The target is a bacterial YcfA-like protein.

Target sequence: MHRLNKIQKILKTYKLQVVNTKKGKHPFKVKGIILGTTRHHTYPLKVHGKNPEISKSYLNGIIEEFNLPGNAFTT

Starting nanobody, numbered sequentially like the target: QVQLQESGGGLVQPGGSLRLSCAASGSIENWNVAGWYRQTPGNQRELVATISSLGRTNYADSLKGRFTISRENAENTVYLQMNSLKPEDTAIYYCKYEVVRPGGIVIDYWGQGTQVTVSS

This is the structural model for those sequences.
């Protein structure tokens, strides 16, 4: 079980951040450098609430979009 | 330390097929991307294909449709299926694993290479 604030702590260890845009239907996004590259990337999170639960499919999306290891969000 | 062992290279006639294997040992649990690269004399290594730890694949544009990268359920081995081989595919093929350390540091590990020769 991973809520947004726990995900945010894990992402910080990879130099990634979660930002709250407060606009549209995608108020949160993950941004930072794709690991192993110099490219900056932004990945929107289609979730709502102050500290929403983040689905497995979103966690896998973050892993794929930023080249994280497959075990990034385990335990 | 990570050690990579490539196998499956060799001599094949045009139109033939080969399957390359890359067996990884050592501390790879934090790997994020594995892939195959190839090199001819006097040229830089070029990307052939990559596969992410979750199975997303990418291919060099010139090779799509002929080569397929895959992993077995045993997560330490990556394969490259090469079909419809052409003389221009002749090269040394290298396996690479990218392993992530704390702080988002990426360490590249390379195999020693396996020769593929396509000749009549």
């Amino acid at each position: 079980m991973h809520r947004l604030n726990k995900i945010q702590k894990i992402l910080k260890t990879y130099k990634l951040q979660v930002v709250n845009t407060k606009k549209g239907k995608h108020p949160f996004k993950v941004k930072g450098i794709i690991l192993g590259t110099t490219r900056h990337h932004t990945y929107p999170l289609k979730v709502h609430g102050k500290n929403p639960e983040i689905s497995k499919s979103y966690l896998n999306g973050i892993i794929e979009e930023f080249n994280l290891p497959g075990n990034a969000f385990t335990t | 330390q990570v050690q990579l062992q490539e196998s499956g290279g060799g001599l094949v006639q045009p139109g033939g097929s080969l399957r390359l294997s890359c067996a990884a040992s050592g501390s790879i649990e934090n790997w994020n991307v594995a892939g195959w690269y190839r090199q001819t004399p006097g040229n830089q290594r070029e990307l052939v294909a990559t596969i992410s730890s979750l199975g997303r694949t990418n291919y060099a544009d010139s090779l799509k449709g002929r080569f397929t990268i895959s992993r077995e359920n045993a997560e330490n081995t990556v394969y490259l299926q090469m079909n419809s081989l052409k003389p221009e595919d002749t090269a040394i093929y290298y396996c690479k694993y990218e392993v992530v350390r704390p702080g988002g540091i990426v360490i590249d590990y390379w195999g020693q290479g396996t020769q593929v020769t396509v000749s009549s």

All structures here are computed, and the effect of each swap is inferred from those models rather than measured.

The first mutant of the nanobody is Glu29→Arg + Leu54→Tyr. In CDR1, Glu29 makes a backbone hydrogen bond to the target's Asn71, while in CDR2, Leu54 rests against a target helix at Asn60, Ile63 and Glu64. In predicted binding, the mutant falls far short of the parent sequence, meaning the best design so far. No reliable binding arrangement emerges, and either the charge reversal or the bulky ring could be responsible.

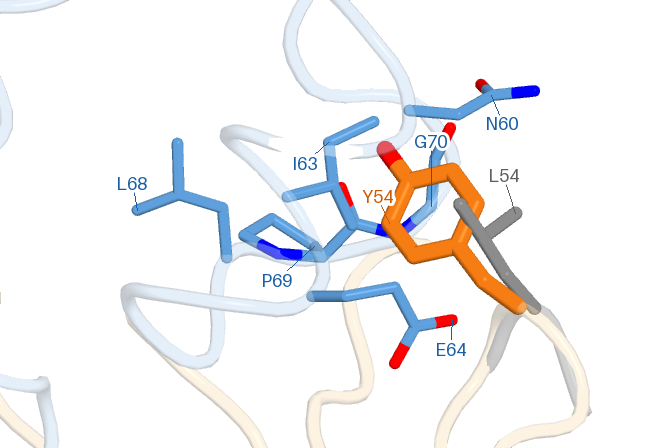
Leu54→Tyr overlaid on the parent's pose near Asn60, Ile63 and Glu64, with the old side chain gray, the new one orange and target residues blue. In every panel, a dashed line is a polar contact in that particular model; the discussion ignores those that don't recur across predictions.

Next comes Val33→Asp + Arg56→Lys. Val33 in CDR1 lies against the target's Asn67, and Arg56 in CDR2 forms salt bridges with its Glu64 and Glu65. Set against the parent sequence, the mutant is predicted to be far inferior, and its position is uncertain. Lysine keeps the charge but lacks arginine's broad hydrogen-bonding head, while aspartate puts a charge at a packing site. Either might matter.

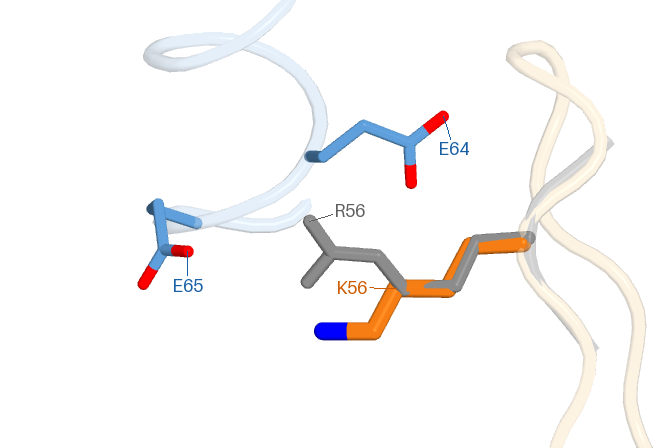
Arg56→Lys overlaid on the parent's pose, beside the target's Glu64 and Glu65.

Leu54→Gly removes the side chain that meets the target's Asn60, Ile63 and Glu64. The modelled grip loosens sharply, leaving no dependable pose. This single swap suggests that the leucine's nonpolar contact with the helix helps anchor the nanobody.

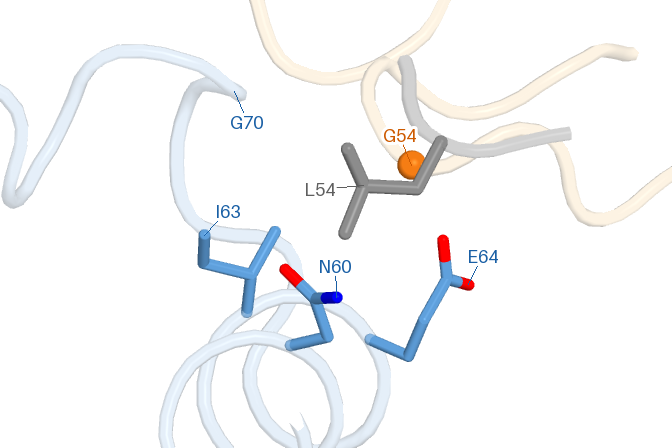
Leu54→Gly with the target's Asn60, Ile63, Glu64 and Gly70.

Glu29→Ser + Val33→Arg changes the residues touching the target's Asn71 and Asn67, respectively. The mutant badly underperforms the parent sequence in predicted binding and cannot be placed with confidence. A backbone bond could survive a change to serine, so the long, charged arginine is a plausible suspect, though the pair cannot be separated.

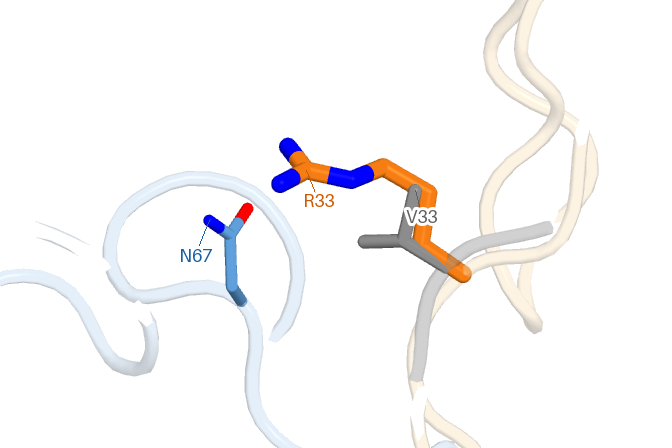
Val33→Arg beside the target's Asn67.

In Ser53→His + Gly103→Ser, the CDR2 serine starts out hydrogen-bonded to the backbone of the target's Gly70, and the CDR3 glycine shares a backbone-to-backbone bond with its Thr13. Compared with the parent sequence, computed binding is much weaker, with no settled arrangement. Histidine may crowd the target loop, or serine may alter the shape of CDR3.

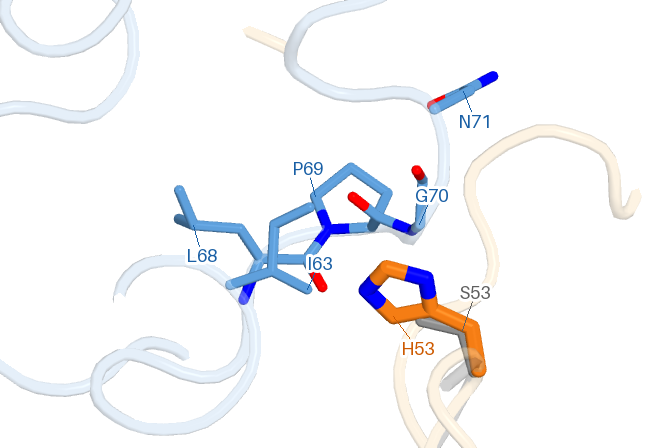
Ser53→His overlaid on the parent's pose, near the target's Ile63 and Leu68 through Asn71.

Gly103→Asn changes only the residue bonded to the target's Thr13. The predicted grip slackens greatly, and the pose becomes unreliable. Glycine reaches backbone angles that other residues find costly, and this version of the loop may need them to bond with Thr13.

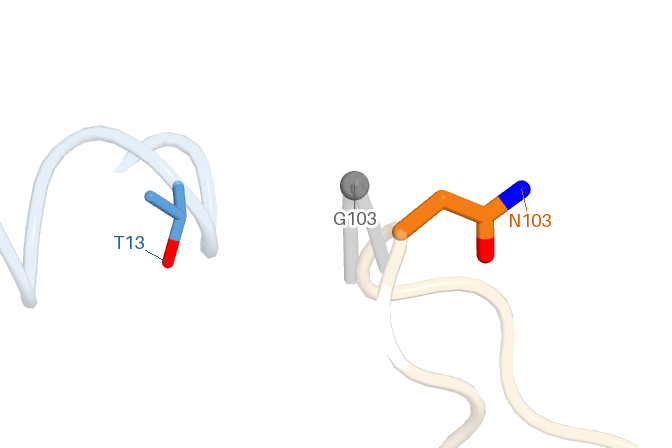
Gly103→Asn overlaid on the parent's pose, next to the target's Thr13.

Leu54→Tyr now appears alone, at the contact with the target's Asn60, Ile63 and Glu64. Its modelled binding trails the parent sequence by a wide margin, without a trustworthy pose. Tyrosine is therefore enough to account for the first mutant's result. Taken with glycine, it suggests a site suited to a medium-sized aliphatic side chain.

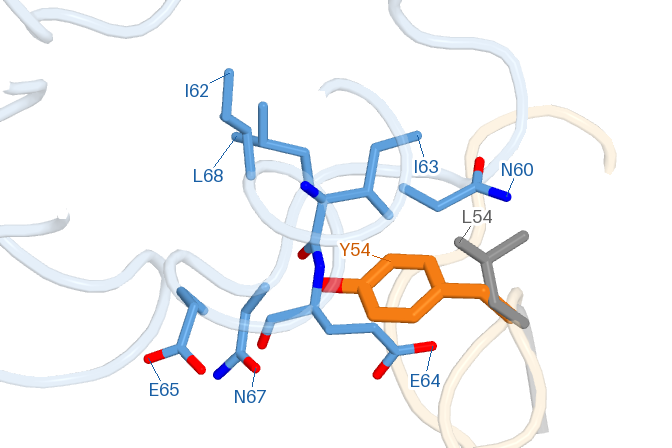
Leu54→Tyr overlaid on the parent's pose, among target residues including Asn60, Ile63 and Glu64.

Gly103→Arg puts a long, positive side chain on the residue whose backbone bonds to the target's Thr13. Beside the parent sequence, it is predicted to be a far poorer binder, with no clear placement. The target's nearby Lys15 might repel it, but neutral asparagine also fares badly, so losing glycine in this loop is the simpler explanation.

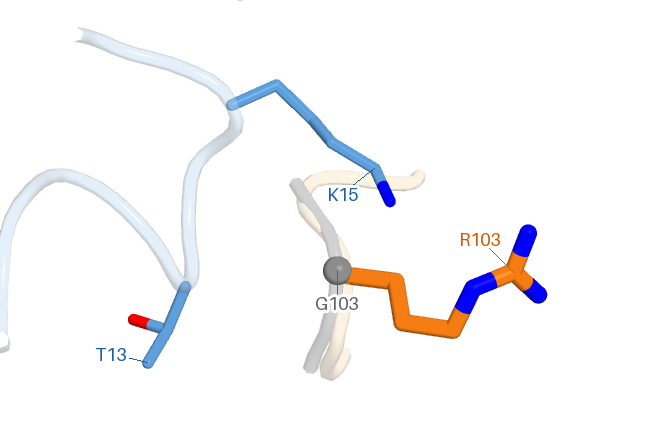
Gly103→Arg overlaid on the parent's pose, near the target's Thr13 and Lys15.

Gly104→Ala adds a methyl group to the neighboring CDR3 residue, which only grazes the target's Thr13, Tyr14 and Leu35. The computed grip tightens. Ala104 nestles against the target's Tyr14 and Lys15, while the backbone bond from Gly103 to Thr13 disappears. The new packing, perhaps with a stiffer loop, seems to outweigh that loss. This mutant becomes the parent sequence.

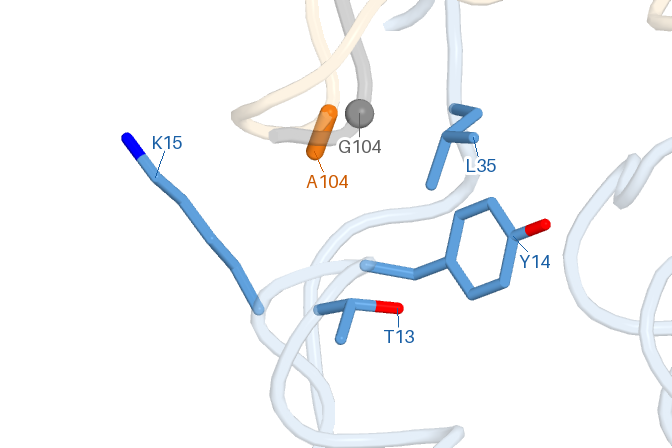
Gly104→Ala with the target's Thr13, Tyr14, Lys15 and Leu35.

Trp31→Gln + Ser53→Met follows. Trp31 in CDR1 brushes the target's Pro69 and Gly70, and Ser53 now hydrogen-bonds to the backbone of both Leu68 and Gly70. Predicted binding drops far below that of the parent sequence, and no convincing pose remains. Methionine lacks serine's hydroxyl and glutamine lacks tryptophan's large ring, so there are two possible causes.

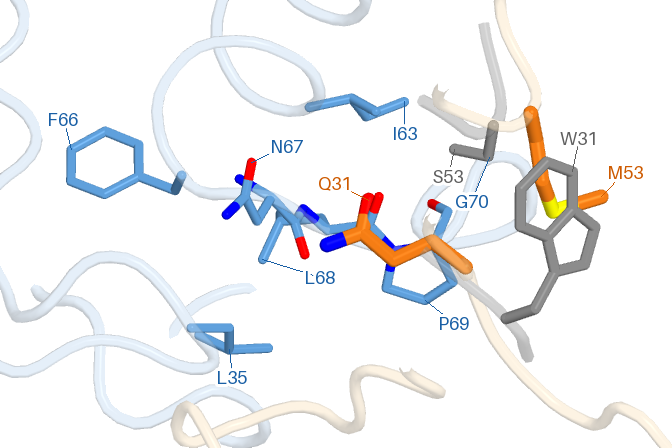
Trp31→Gln + Ser53→Met overlaid on the parent's pose, near the target's Leu35, Ile63 and Phe66 through Gly70.

Val33→Ile lengthens the side chain lying against the target's Asn67 by one carbon. Mutant and parent sequence are about indistinguishable in predicted binding. Isoleucine keeps the same contact, probably because it shares valine's branched, nonpolar character. Val33 stays.

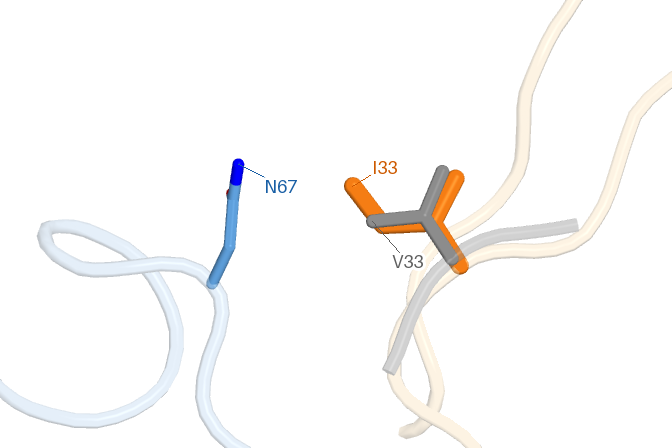
Val33→Ile beside the target's Asn67.

Trp31→Tyr + Val33→Asn alters the light touch on the target's Pro69 and Gly70 along with the packing at Asn67. The modelled grip loosens greatly. Tyr31 still skims the same residues, but Asn33 hardly reaches Asn67. That fits a preference for a nonpolar residue at 33, although the smaller ring at 31 may also contribute.

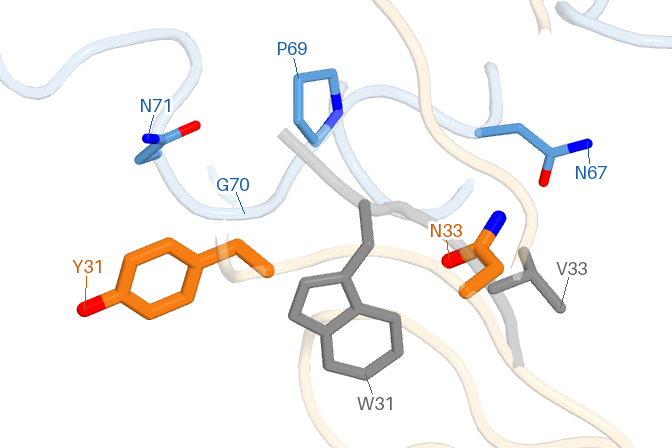
Trp31→Tyr + Val33→Asn near the target's Asn67, Pro69, Gly70 and Asn71, with the parent overlaid on the mutant's pose.

Consider Asn32→Val + Leu54→Met. Asn32 in CDR1 hydrogen-bonds to the backbone of the target's Asn67 and lies along Asn67, Leu68 and Pro69, while Leu54 meets Asn60, Ile63 and Glu64. The mutant is predicted to underperform the parent sequence severely, and its pose is unresolved. Valine's side chain cannot hydrogen-bond, and methionine lacks leucine's branched shape. Either difference could explain the result.

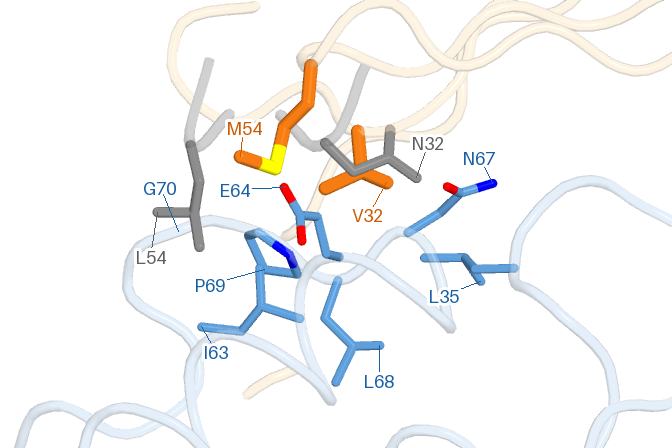
Asn32→Val + Leu54→Met with the target's Leu35, Ile63, Glu64 and Asn67 through Gly70.

Val100→Phe + Val106→Ser changes two CDR3 valines. Val100 sits against the target's Tyr14, Leu35 and Pro69, and Val106 against Leu35 and Gly36. Relative to the parent sequence, computed binding is far inferior, with no credible arrangement. Phenylalanine may overfill this hydrophobic patch, or serine may leave it poorly covered.

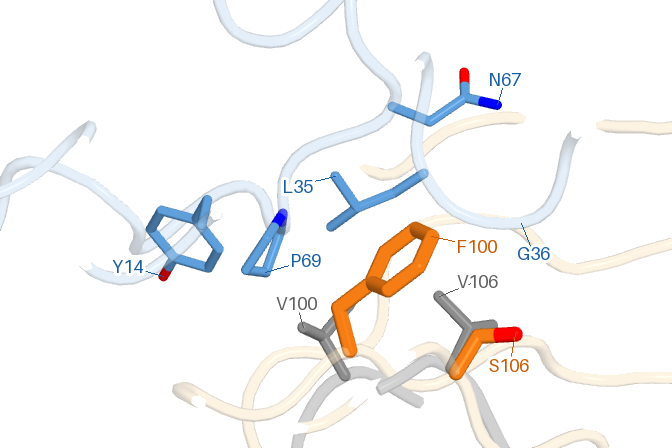
Val100→Phe + Val106→Ser overlaid on the parent's pose, near the target's Tyr14, Leu35, Gly36, Asn67 and Pro69.

In Ser52→Gly + Gly103→Leu, the CDR2 serine gives up a hydrogen bond to the target's Glu64, and the glycine being replaced only brushes Thr13 and Lys15. The predicted grip grows firmer. Gly52 has no steady target contact and Leu103 remains marginal, but the nanobody's Ser53 gains contact with the target's Pro69. CDR2 may be settling closer, and position 103 may accept a side chain now that its bond to Thr13 is gone. Neither swap can take the credit alone, and both pass into the new parent sequence.

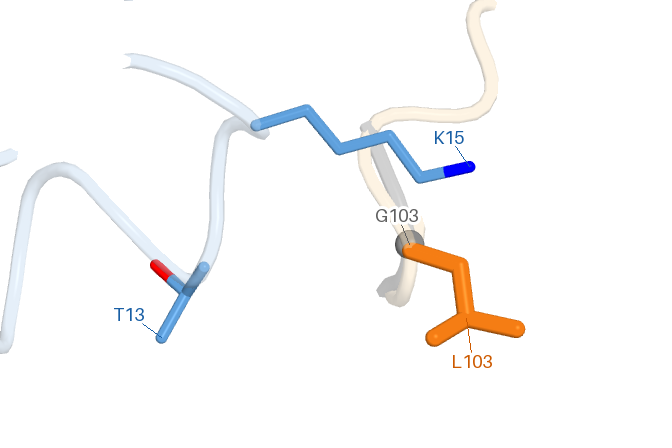
Gly103→Leu with the target's Thr13 and Lys15.

Trp31→Met replaces the ring that lightly touches the target's Pro69 and Gly70. Modelled binding lags far behind the parent sequence. Met31 only grazes Pro69, and the neighboring Asn32 loses its packing against the target's Asn67. Despite its slight contact, tryptophan may hold CDR1 in shape.

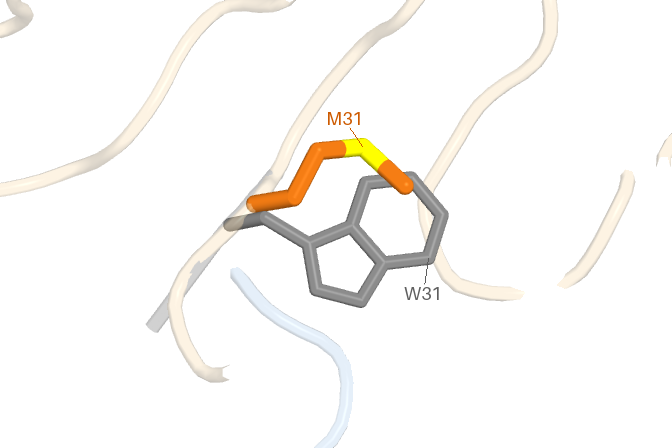
Trp31→Met, with no target residue near enough to be drawn.

Asn32→Leu + Ser53→Phe changes two residues that lie against the target's Pro69. Asn32 also hydrogen-bonds to the backbone of Asn67, and Ser53 to that of Leu68 and Gly70. Weighed against the parent sequence, the mutant is predicted to bind far worse and has no well-defined pose. Neither new side chain can hydrogen-bond, which probably suits this stretch of exposed backbone poorly.

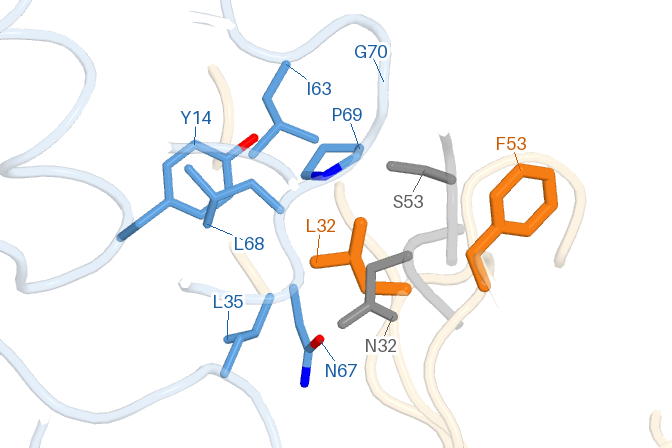
Asn32→Leu + Ser53→Phe with the target's Tyr14, Leu35, Ile63 and Asn67 through Gly70.

Asn32→Gln + Leu103→Val lengthens the amide that bonds to the target's Asn67 and shortens the side chain skimming Thr13 and Lys15. The computed grip weakens drastically, and the placement is doubtful. Glutamine may overshoot the backbone partner, or valine's branching close to the backbone may strain CDR3.

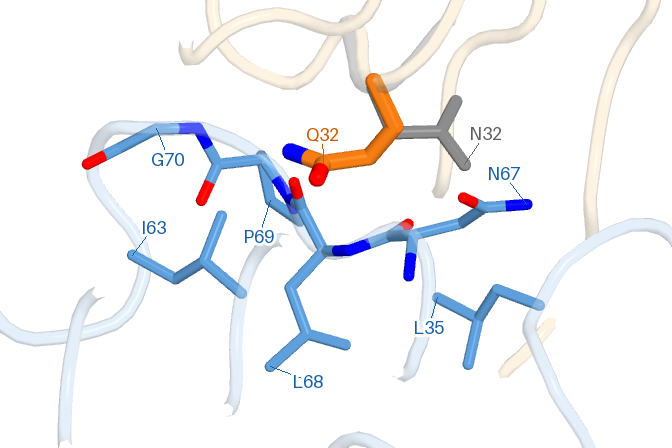
Asn32→Gln overlaid on the parent's pose, near the target's Leu35, Ile63 and Asn67 through Gly70.

Arg56→Tyr replaces a residue that now leans on the target's Glu64 and forms a salt bridge with Glu65. The mutant falls well short of the parent sequence in predicted binding, a large loss that leaves no reliable pose. A neutral ring cannot form that salt bridge, so this acidic part of the helix probably favors arginine's charge and reach.

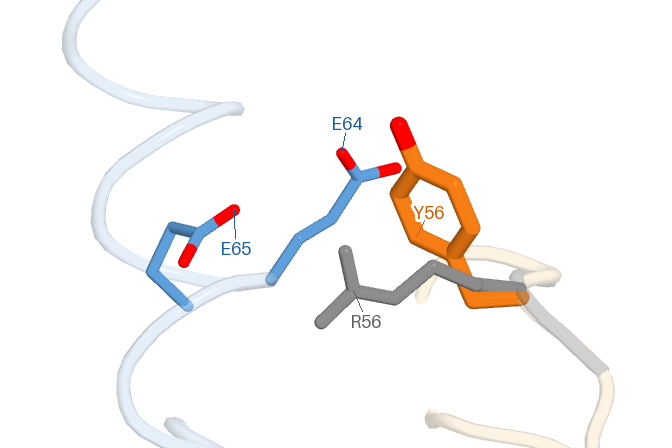
Arg56→Tyr overlaid on the parent's pose, beside the target's Glu64 and Glu65.

The best design overall carries Ser52→Gly + Gly103→Leu + Gly104→Ala. It is predicted to bind far better than the starting nanobody, with a confidently modelled interface.

Final sequence: QVQLQESGGGLVQPGGSLRLSCAASGSIENWNVAGWYRQTPGNQRELVATIGSLGRTNYADSLKGRFTISRENAENTVYLQMNSLKPEDTAIYYCKYEVVRPLAIVIDYWGQGTQVTVSS

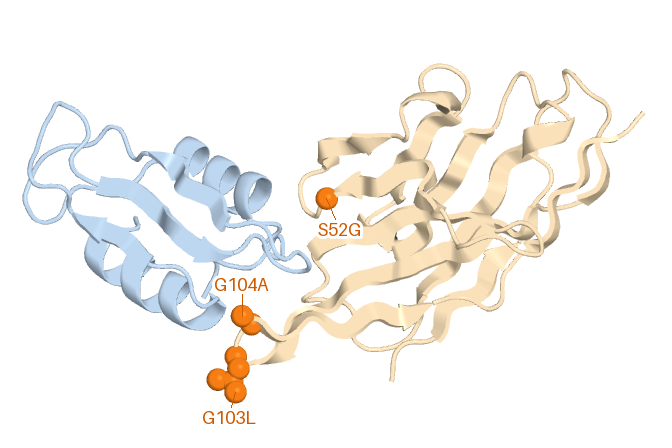
The final complex, with the target pale blue, the nanobody pale orange and the side chains that differ from the start as orange spheres.

For the target loop from Asn67 to Asn71, the predictions favor short polar side chains that bond to its backbone, namely the binder's Asn32 and Ser53, although neither was swapped alone. The binder's Glu29 and Asn30 add hydrogen bonds to Asn71. Position 33 accepts valine or isoleucine, and position 31 is best left as tryptophan despite its light contact.

Along the target helix from Asn60 to Glu65, the models favor leucine at binder position 54 and arginine at 56. Around the target's Tyr14 and Leu35, they favor compact nonpolar residues in CDR3: Val100, Val106 and the added methyl of Ala104. Gly52 and Leu103 are supported only as a pair, in the presence of Ala104.

The swaps to avoid on these predictions are glycine or tyrosine at 54, tyrosine at 56, methionine at 31, and asparagine or arginine at 103 while its backbone bonds to the target's Thr13. Bulky residues at 53, replacements for Asn32 and polar or charged residues at 33 also look unfavorable, on the weaker evidence of paired swaps.